# Building a two-helix binder against ribosome-binding factor A

The surface to be covered on the target is a groove with mixed chemistry. Along one side runs a helix with acidic residues E10 and E14, then H13 and S17, ending in L20, V21 and K22. A loop carries the aromatic residue F31, and beside it strands present V32, T33, T35, T51 and V52, with M53 just beyond. On the far side, a second helix offers S96, I97, G100, N101, D104 and K108, with D94 in the loop before it. A binder here meets negative charge at one end, a greasy middle around F31, and a polar rim with both charges at the other end.

The target is ribosome-binding factor A from Geobacter metallireducens, a member of a protein family that helps mature the small ribosomal subunit. The binder is a small protein of 67 residues whose helix 1 and helix 2 both face the target.

Nothing here has been tested in a laboratory: the structures are predicted, and each effect is judged by how well a structure prediction model rates the interface. Whether any of these designs really binds is unknown.

Target sequence: MYKRSDKVAEAIHELVSGLLVKGLKDPRIGFVTITGVKVSDDIRHATIYYTVMGSDEAKKSTLHGLNSSVGFIRKEVSKELRLRFAPELIFKYDESIEYGNRIDQLLKEIGSEEGGND

Starting binder sequence: EEREYRLERYKYEIDRFLDQGGQMLARYIREAEEGGFTEEDEKMAEEMIEWILFLLKVLIRRMLEEQ

Predicted structure:
């Protein structure tokens, strides 16, 4: 069963991913991947989870660029989804991606050390 | 049923993720070629590929754990 908010979240995910592929004009935005979108039940707020390739500096730069592009992105969302009022967009870095990365790296390091005993 | 619905959702999200990553990478390579494709550009493209694959692995793991 799908809520309307879930359908809107899916549409926002597709639209924002497409805008990133096309290339937003802000040079501060690095190599960004959208990992999920959550929309409130009243469709007034959308949290867009993302991750960025690179350093902490790339993460900071990308957040500033995304925040500067929010107005443009909201306009595109409203236009494409024919919403009377576009939801407020909040970009949040997906911290679970970094946690998963750290665990995966540790597992590979343990495996490499194990294989060195021959 | 619910299991089949989840599997179809996984396919859709994986396809979307790969399409986005592939198109962004293709755009990067095209733009780099316009400026003269250097060894640094090649290394960056390889890093982008590995990053996309890593993210795919994490995404799949999260989907499987969402039970």
């Amino acid at each position: 069963m799908y809520k309307r908010s879930d359908k809107v979240a899916e549409a926002i995910h597709e639209l924002v991913s497409g805008l990133l592929v096309k290339g937003l004009k802000d040079p501060r935005i690095g190599f960004v991947t959208i990992t999920g979108v959550k929309v409130s039940d009243d469709i007034r707020h959308a949290t867009i989870y993302y991750t960025v390739m690179g350093s902490d500096e790339a993460k900071k730069s990308t957040l500033h660029g995304l925040n500067s592009s929010v107005g443009f992105i909201r306009k595109e969302v409203s236009k494409e989804l024919r919403l009377r009022f576009a939801p407020e967009l909040i970009f949040k870095y997906d911290e679970s991606i970094e946690y998963g990365n750290r665990i995966d790296q540790l597992l590979k390091e343990i495996g490499s050390e194990e294989g060195g005993n021959d | 049923e619910e299991r089949e619905y989840r599997l179809e959702r996984y396919k859709y999200e994986i396809d979307r993720f790969l399409d986005q990553g592939g198109q962004m990478l293709a755009r990067y390579i095209r733009e780099a070629e316009e400026g003269g494709f250097t060894e640094e550009d090649e290394k960056m493209a390889e890093e982008m590929i590995e990053w996309i694959l890593f993210l795919l692995k994490v995404l799949i793991r999260r989907m499987l754990e969402e039970q």

## 1. Q to G at position 23, M to Q at position 24

This mutant changes two neighbors in the binder's helix 1. It is more likely to bind than the start, by the model, and becomes the best design so far.

The starting design has no dependable placement on the target, so there are no earlier contacts to compare. In the mutant, the binder's Q24 lies against the target's L20, V21 and F31, and its side chain hydrogen-bonds to the backbone of V32. G23 only grazes V21. Q can offer both a polar end and some nonpolar length, which may suit this spot, but the two mutations arrive together and neither can be credited alone.

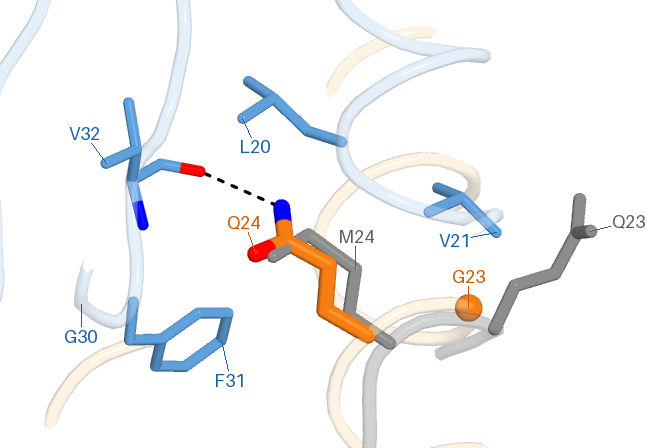
Q to G at position 23 and M to Q at position 24, with the old side chains in gray, the new ones in orange and target residues including L20, V21, F31 and V32 in blue. These views use one predicted model apiece and draw its polar contacts as dashes; the text counts only contacts that most of the models share.

## 2. Q to E at 24, R to G at 27, E to D at 47, M to R at 48

Two mutations fall in helix 1 and two in helix 2. The predicted effect is strongly negative, and the best design so far stays as it was.

Before the change, the binder's Q24 holds the contacts just described. R27 hydrogen-bonds to the backbone of the target's L20 and V21 and lies along K22. In helix 2, M48 sits against F31 and M53, while E47 only grazes M53. In the mutant the model finds no placement it can rely on, so none of these contacts can be read. One plausible contributor is R48, which puts a charge where nonpolar M met F31 and M53, but four mutations together leave the cause open.

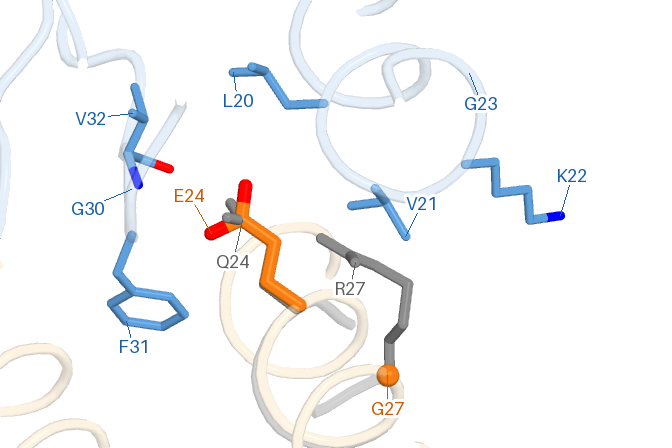
Q to E at position 24 and R to G at position 27, near target residues L20, V21, K22, F31 and V32.

## 3. Q to S at position 20

This single mutation in helix 1 makes the design less likely to bind, by the model. It is not carried forward.

In the best design so far, the binder's Q20 rests against the target's S17, T33 and I34, and its side chain hydrogen-bonds to the backbone of I34. S20 keeps only light contact with S17 and V21. The likely reason is size: S is too short to replace what Q reaches. Because nothing else changes, the loss belongs to this mutation, at least in this version of the binder.

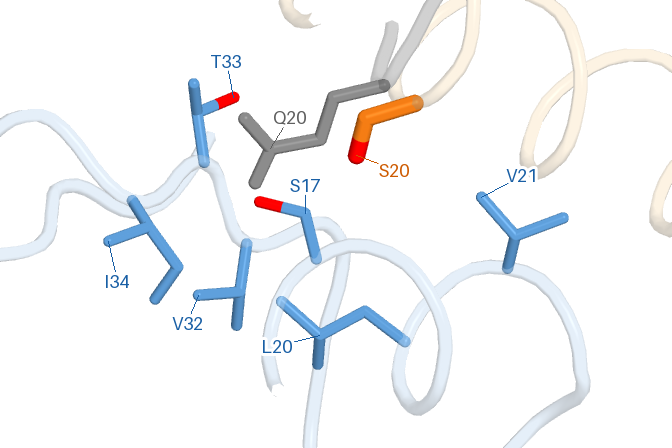
Q to S at position 20, near target residues S17, V21, T33 and I34.

## 4. W to Y at position 51

Here one aromatic residue in helix 2 replaces another. The predicted effect is close to nil, and the best design so far is kept.

The binder's W51 lies against the target's F31, V52 and M53. Y51 keeps all three neighbors and adds hydrogen bonds to T51 and to the backbone of V52. Meanwhile the binder's L55, one helical turn along, loses its contact with T51. Perhaps the polar gain and the nonpolar loss roughly cancel. A new hydrogen bond in a model does not guarantee a better prediction.

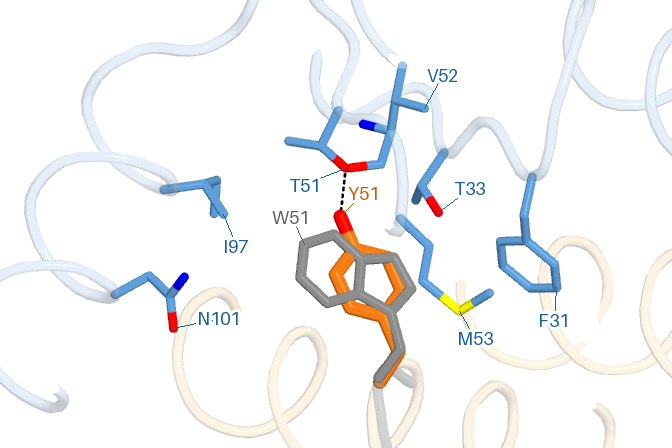
W to Y at position 51, near target residues F31, T51, V52 and M53.

## 5. G to Y at 23, E to Y at 47, W to K at 51

This mutant adds two aromatic residues and removes one. It is far less likely to bind, by the model, and is dropped.

The binder's G23 and E47 touch the target only lightly to begin with, at V21 and M53 respectively. W51 contributes more, against F31, V52 and M53. With all three mutations in place, the predicted complex has no trustworthy arrangement. K51 sets a positive charge among largely nonpolar neighbors, a plausible cost, though the bulk added at 23 and 47 could matter as much.

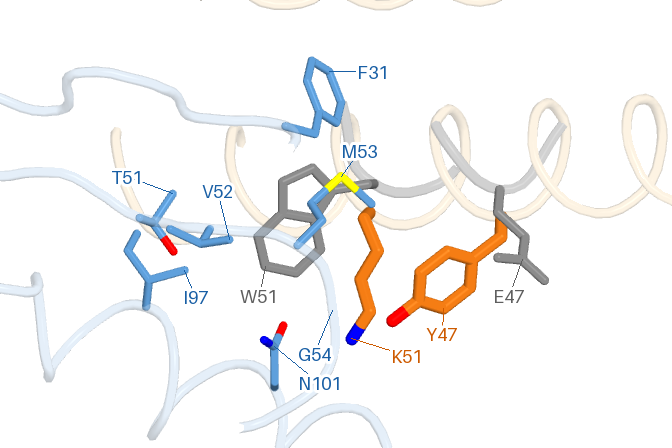
E to Y at position 47 and W to K at position 51, near target residues F31, T51, V52 and M53.

## 6. Q to H at 20, R to K at 27, M to F at 48, V to F at 58

These four mutations are spread across both helices, and several look mild on paper. Even so, the predicted effect is strongly negative, and the best design so far is unchanged.

All four positions hold contacts beforehand: the binder's Q20 with the target's S17, T33 and I34, R27 with L20, V21 and K22, M48 with F31 and M53, and V58 with I97. The mutant again has no reliable placement. F is much larger than V, so crowding near I97 may contribute, but the trial cannot separate that from the other three changes. Similar chemistry is no promise of a similar fit.

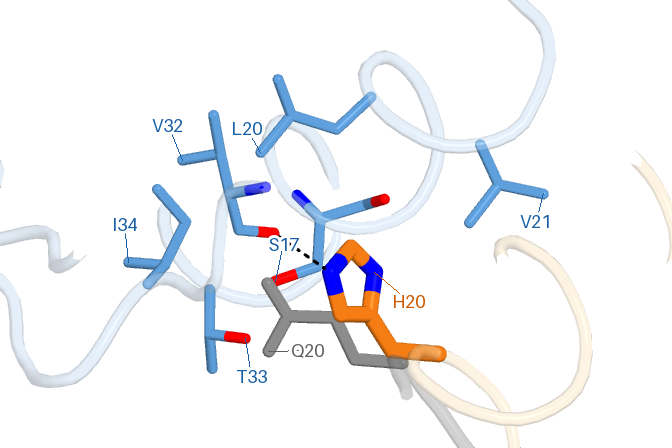
Q to H at position 20, near target residues S17, V21, T33 and I34.

## 7. G to N at position 21

One small residue in helix 1 gains a polar side chain. The mutant is more likely to bind, by the model, and N21 joins the best design so far.

G21 has almost nothing to offer the target beyond a light touch on F31. N21 lies against both F31 and T33 and hydrogen-bonds to T33. The probable reason is that N supplies a polar group where G has no side chain at all. As a lone mutation, it can take the credit for the predicted gain.

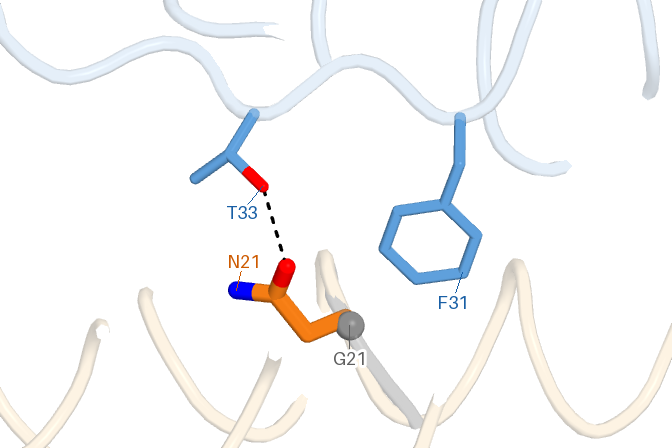
G to N at position 21, near target residues F31 and T33.

## 8. N to Q at 21, Q to M at 24, I to E at 52

This mutant lengthens one polar side chain, makes a second nonpolar and gives a third a charge. The predicted effect is negative and large, so none of the three is kept.

Q21 still hydrogen-bonds to the target's T33 but no longer lies against F31. M24 keeps L20, V21 and F31 yet loses the hydrogen bond to the backbone of V32. E52 remains beside F31, as I52 was. Nearby, the binder's Q20 gives up its contacts with I34 and gains a hydrogen bond to S17, and R27 no longer bonds to the backbone of V21. The negative charge of E52 against aromatic F31 may be costly, though no single change can be blamed with confidence.

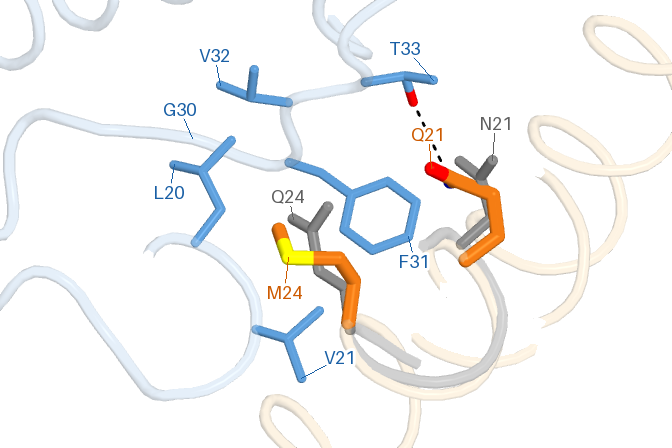
N to Q at position 21 and Q to M at position 24, near target residues L20, V21, F31, V32 and T33.

## 9. R to L at 16, D to V at 19, Q to H at 24

All three mutations lie in helix 1. The mutant is less likely to bind, by the model, and the best design so far stands.

The binder's R16 forms salt bridges with the target's E10 and E14 and hydrogen-bonds to H13. L16 still lies against H13 and E14, but it has no charge to pair with the acids, which is the likeliest reason for the drop. V19 grazes V21 just as D19 did, and H24 keeps every contact of Q24. The binder's Y12 shifts its contacts around E10 and E14, while N21 loses F31 and R27 loses G23.

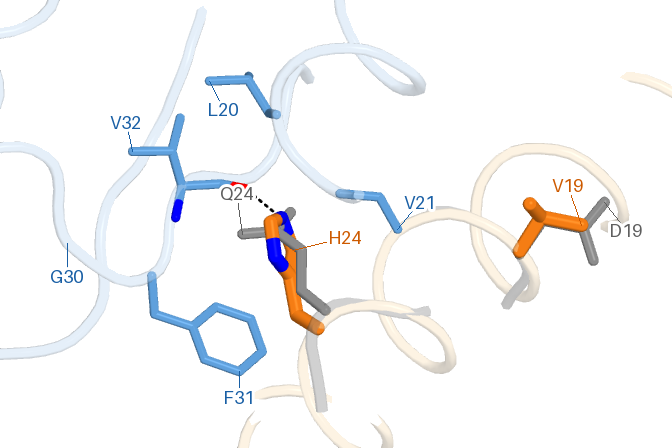
D to V at position 19 and Q to H at position 24, near target residues L20, V21, F31 and V32.

## 10. R to D at 27, I to L at 52

One mutation reverses a charge, and the other swaps two nonpolar residues of equal size. Together they make the design far less likely to bind, by the model, and neither is retained.

The binder's R27 hydrogen-bonds to the backbone of the target's L20 and V21 and lies against K22 and G23. D27 only skims V21 and K22. D is much shorter than R, which probably explains the lost reach, even though its negative charge might seem suited to K22. L52 still meets F31. Contacts from the binder's Q20, N21 and Q24 also thin out, so the pair's effect spreads beyond the mutated positions.

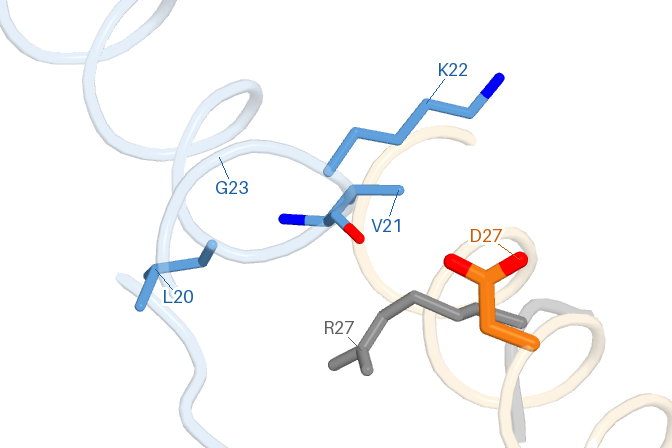
R to D at position 27, near target residues L20, V21, K22 and G23.

## 11. D to R at 19, Q to S at 20, G to R at 35, E to Q at 47

This mutant brings back S20, now with three companions. It is more likely to bind, by the model, and all four mutations enter the best design so far.

The binder's D19 merely grazes V21, whereas R19 forms a salt bridge with the target's E14. S20 gives up T33 and I34, the same loss seen when it was tried alone. Position 35 has no steady contact before or after, and Q47 grazes M53 as E47 did. A reasonable inference is that pairing positive R19 with negative E14 outweighs the cost of S20, but the trial does not isolate R19.

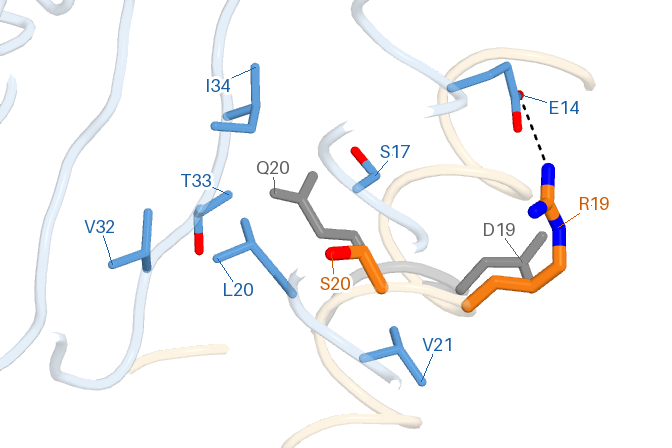
D to R at position 19 and Q to S at position 20, near target residues E14, S17, V21, T33 and I34.

## 12. Y to H at 10, R to Y at 27

Both mutations are in helix 1, and only position 27 meets the target. The predicted effect is positive, and both are carried forward.

The binder's R27, by now bonded to the backbone of K22 and resting against K22 and G23, gives way to Y27, which touches only K22. H10, like Y10, makes no steady contact. Around them, R16 exchanges its salt bridge with E14 for contact with S17, and S20 gains contact with S17 and a hydrogen bond to its backbone. These gains and losses do not clearly explain the improvement.

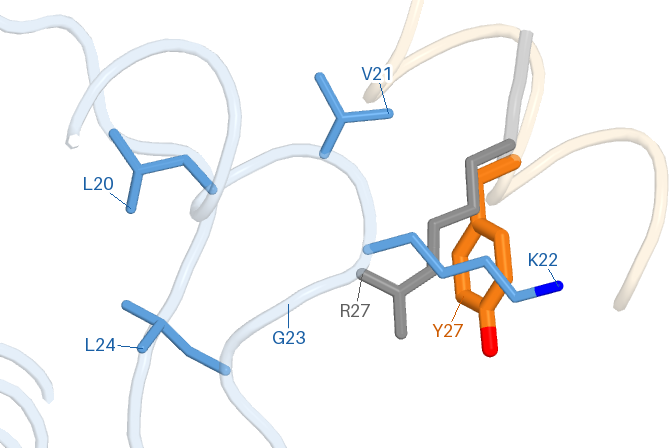
R to Y at position 27, near target residues L20, V21, K22 and G23.

## 13. K to A at 11, N to S at 21

One mutation is away from the target and one is in contact with it. The mutant is less likely to bind, by the model, so K11 and N21 remain.

Position 11 has no steady target contact in either version. N21 lies against the target's F31 and T33 and hydrogen-bonds to T33, whereas S21 keeps only F31. The shorter side chain of S probably cannot replace the contact with T33. The binder's R16 regains its salt bridge with E14, yet the overall prediction still falls.

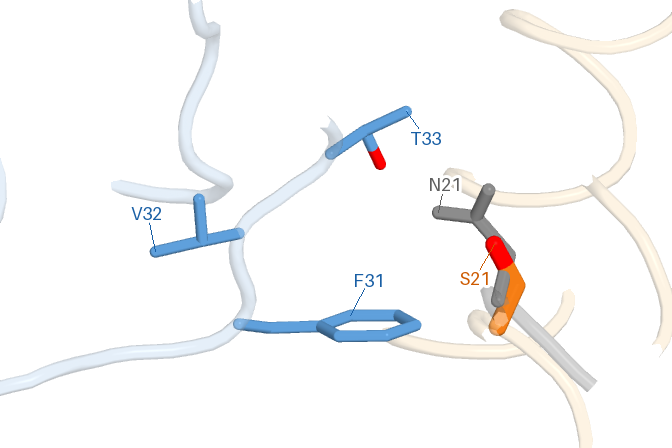
N to S at position 21, near target residues F31, V32 and T33.

## 14. E to S at 2, Y to E at 5, Y to R at 27

Position 27 returns to R, alongside two mutations near the start of the chain. The mutant is more likely to bind, by the model, and it becomes the best design so far.

R27 touches the target's K22 and G23, where Y27 had only K22. Positions 2 and 5 have no steady contact before or after. The binder's R16 and S20 lose the contacts with S17 that they had gained alongside Y27. The contacts do not account for the gain, which could equally come from the mutations outside the interface.

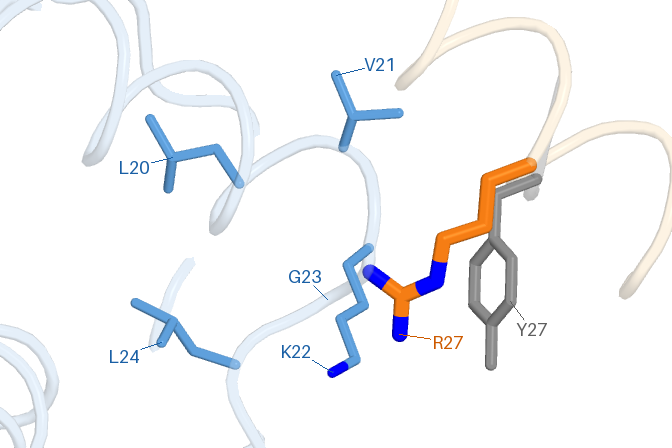
Y to R at position 27, near target residues L20, V21, K22 and G23.

## 15. Q to T at 47, W to Q at 51

Two neighbors on the target-facing side of helix 2 change together. By the model, the mutant is about as likely to bind as before, and the best design so far is kept.

T47 makes fuller contact with the target's M53 than Q47 did. Q51 keeps F31 and M53 but loses T51 and V52, which W51 also covered. Elsewhere, S20 regains its contacts with S17 and N21 gains T33, while R27 loses K22 and the binder's F54 loses G100. Smaller Q51 covers less surface, and the gains elsewhere may make up for it.

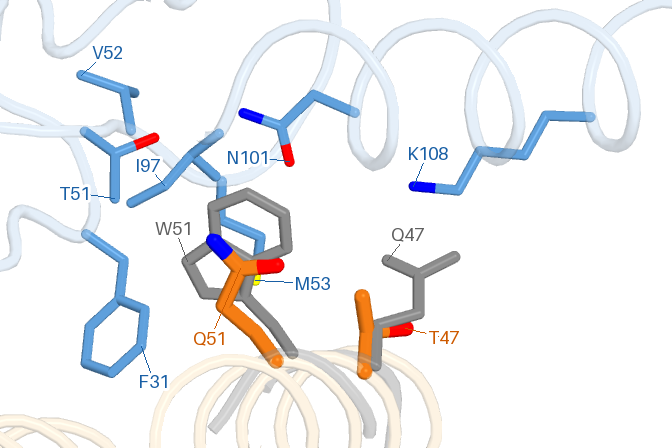
Q to T at position 47 and W to Q at position 51, near target residues F31, T51, V52 and M53.

## 16. E to K at position 5

This single mutation reverses a charge in helix 1. The prediction hardly moves, and E5 stays.

Neither E5 nor K5 makes a steady contact with the target. That probably explains the flat result: the charge changes where the interface does not depend on it.

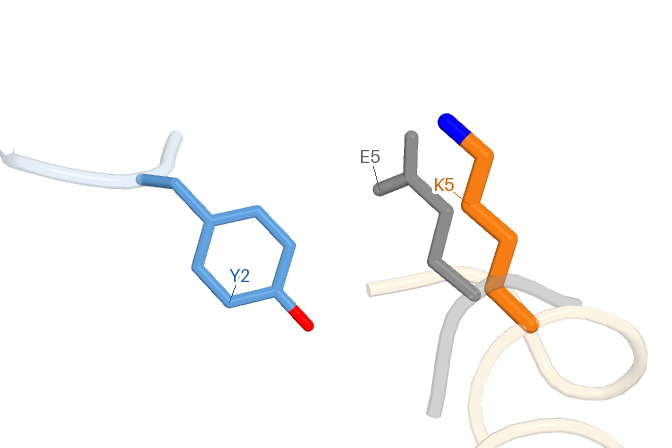
E to K at position 5, drawn with target residue Y2.

## The overall best design

The best design overall is the mutant from section 14. It is far more likely to bind than the start, by the model, and its predicted placement is now a confident one.

Final binder sequence: ESREERLERHKYEIDRFLRSNGGQLARYIREAEERGFTEEDEKMAEQMIEWILFLLKVLIRRMLEEQ

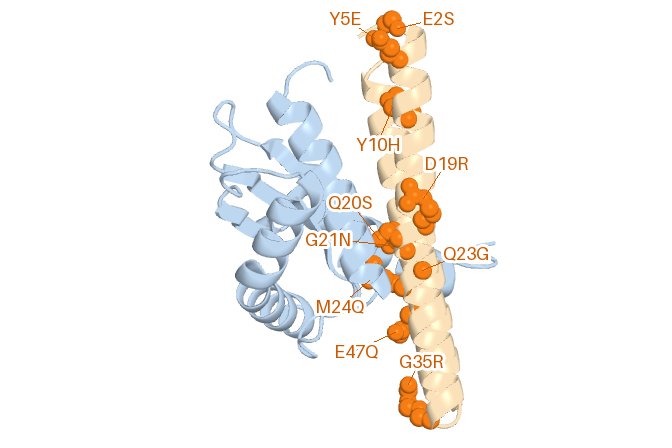
The whole final complex, with the target in pale blue, the binder in pale orange and the side chains that differ from the start as orange spheres.

## What this target wants from a binder

The predictions favor positive charge facing the acidic end of the target's first helix. In the final model, the binder's R16 pairs with E10 and R19 with E14. Losing R16 accompanies a drop and gaining R19 accompanies a rise, each among other mutations. The binder's E13 sits near E10 with like charge, a weak point that no mutant tests.

Around F31 and T33, position 21 favors N. It improves on G by itself, while S and Q fare worse in combinations. Position 24 appears to want Q, whose side chain joins nonpolar contact to a hydrogen bond with the backbone of V32; E, M and H all appear in weaker mutants, never alone. At position 20, Q beats S when tested singly, yet S sits in the final design, so its cost can evidently be absorbed. Position 27 accepts R or Y, while G, K and D occur only in mutants that fall sharply.

Helix 2 supplies the nonpolar side. M48, I52, L55 and V58 cover F31, T33, T51 and I97, and the changes tried at 48, 52 and 58 all accompany large predicted losses, though always in company. Position 51 is more forgiving: Y matches W, and Q does so alongside T47, but K appears in a failed combination. At the far rim, the final model pairs the binder's E50 with K108 and R62 with D94, while F54 covers G100, N101 and D104. No mutation tests these three, so they are sensible features to keep rather than proven needs.

What the predictions advise against is charge facing F31, short side chains where reach matters, and several simultaneous changes to contacts that already work.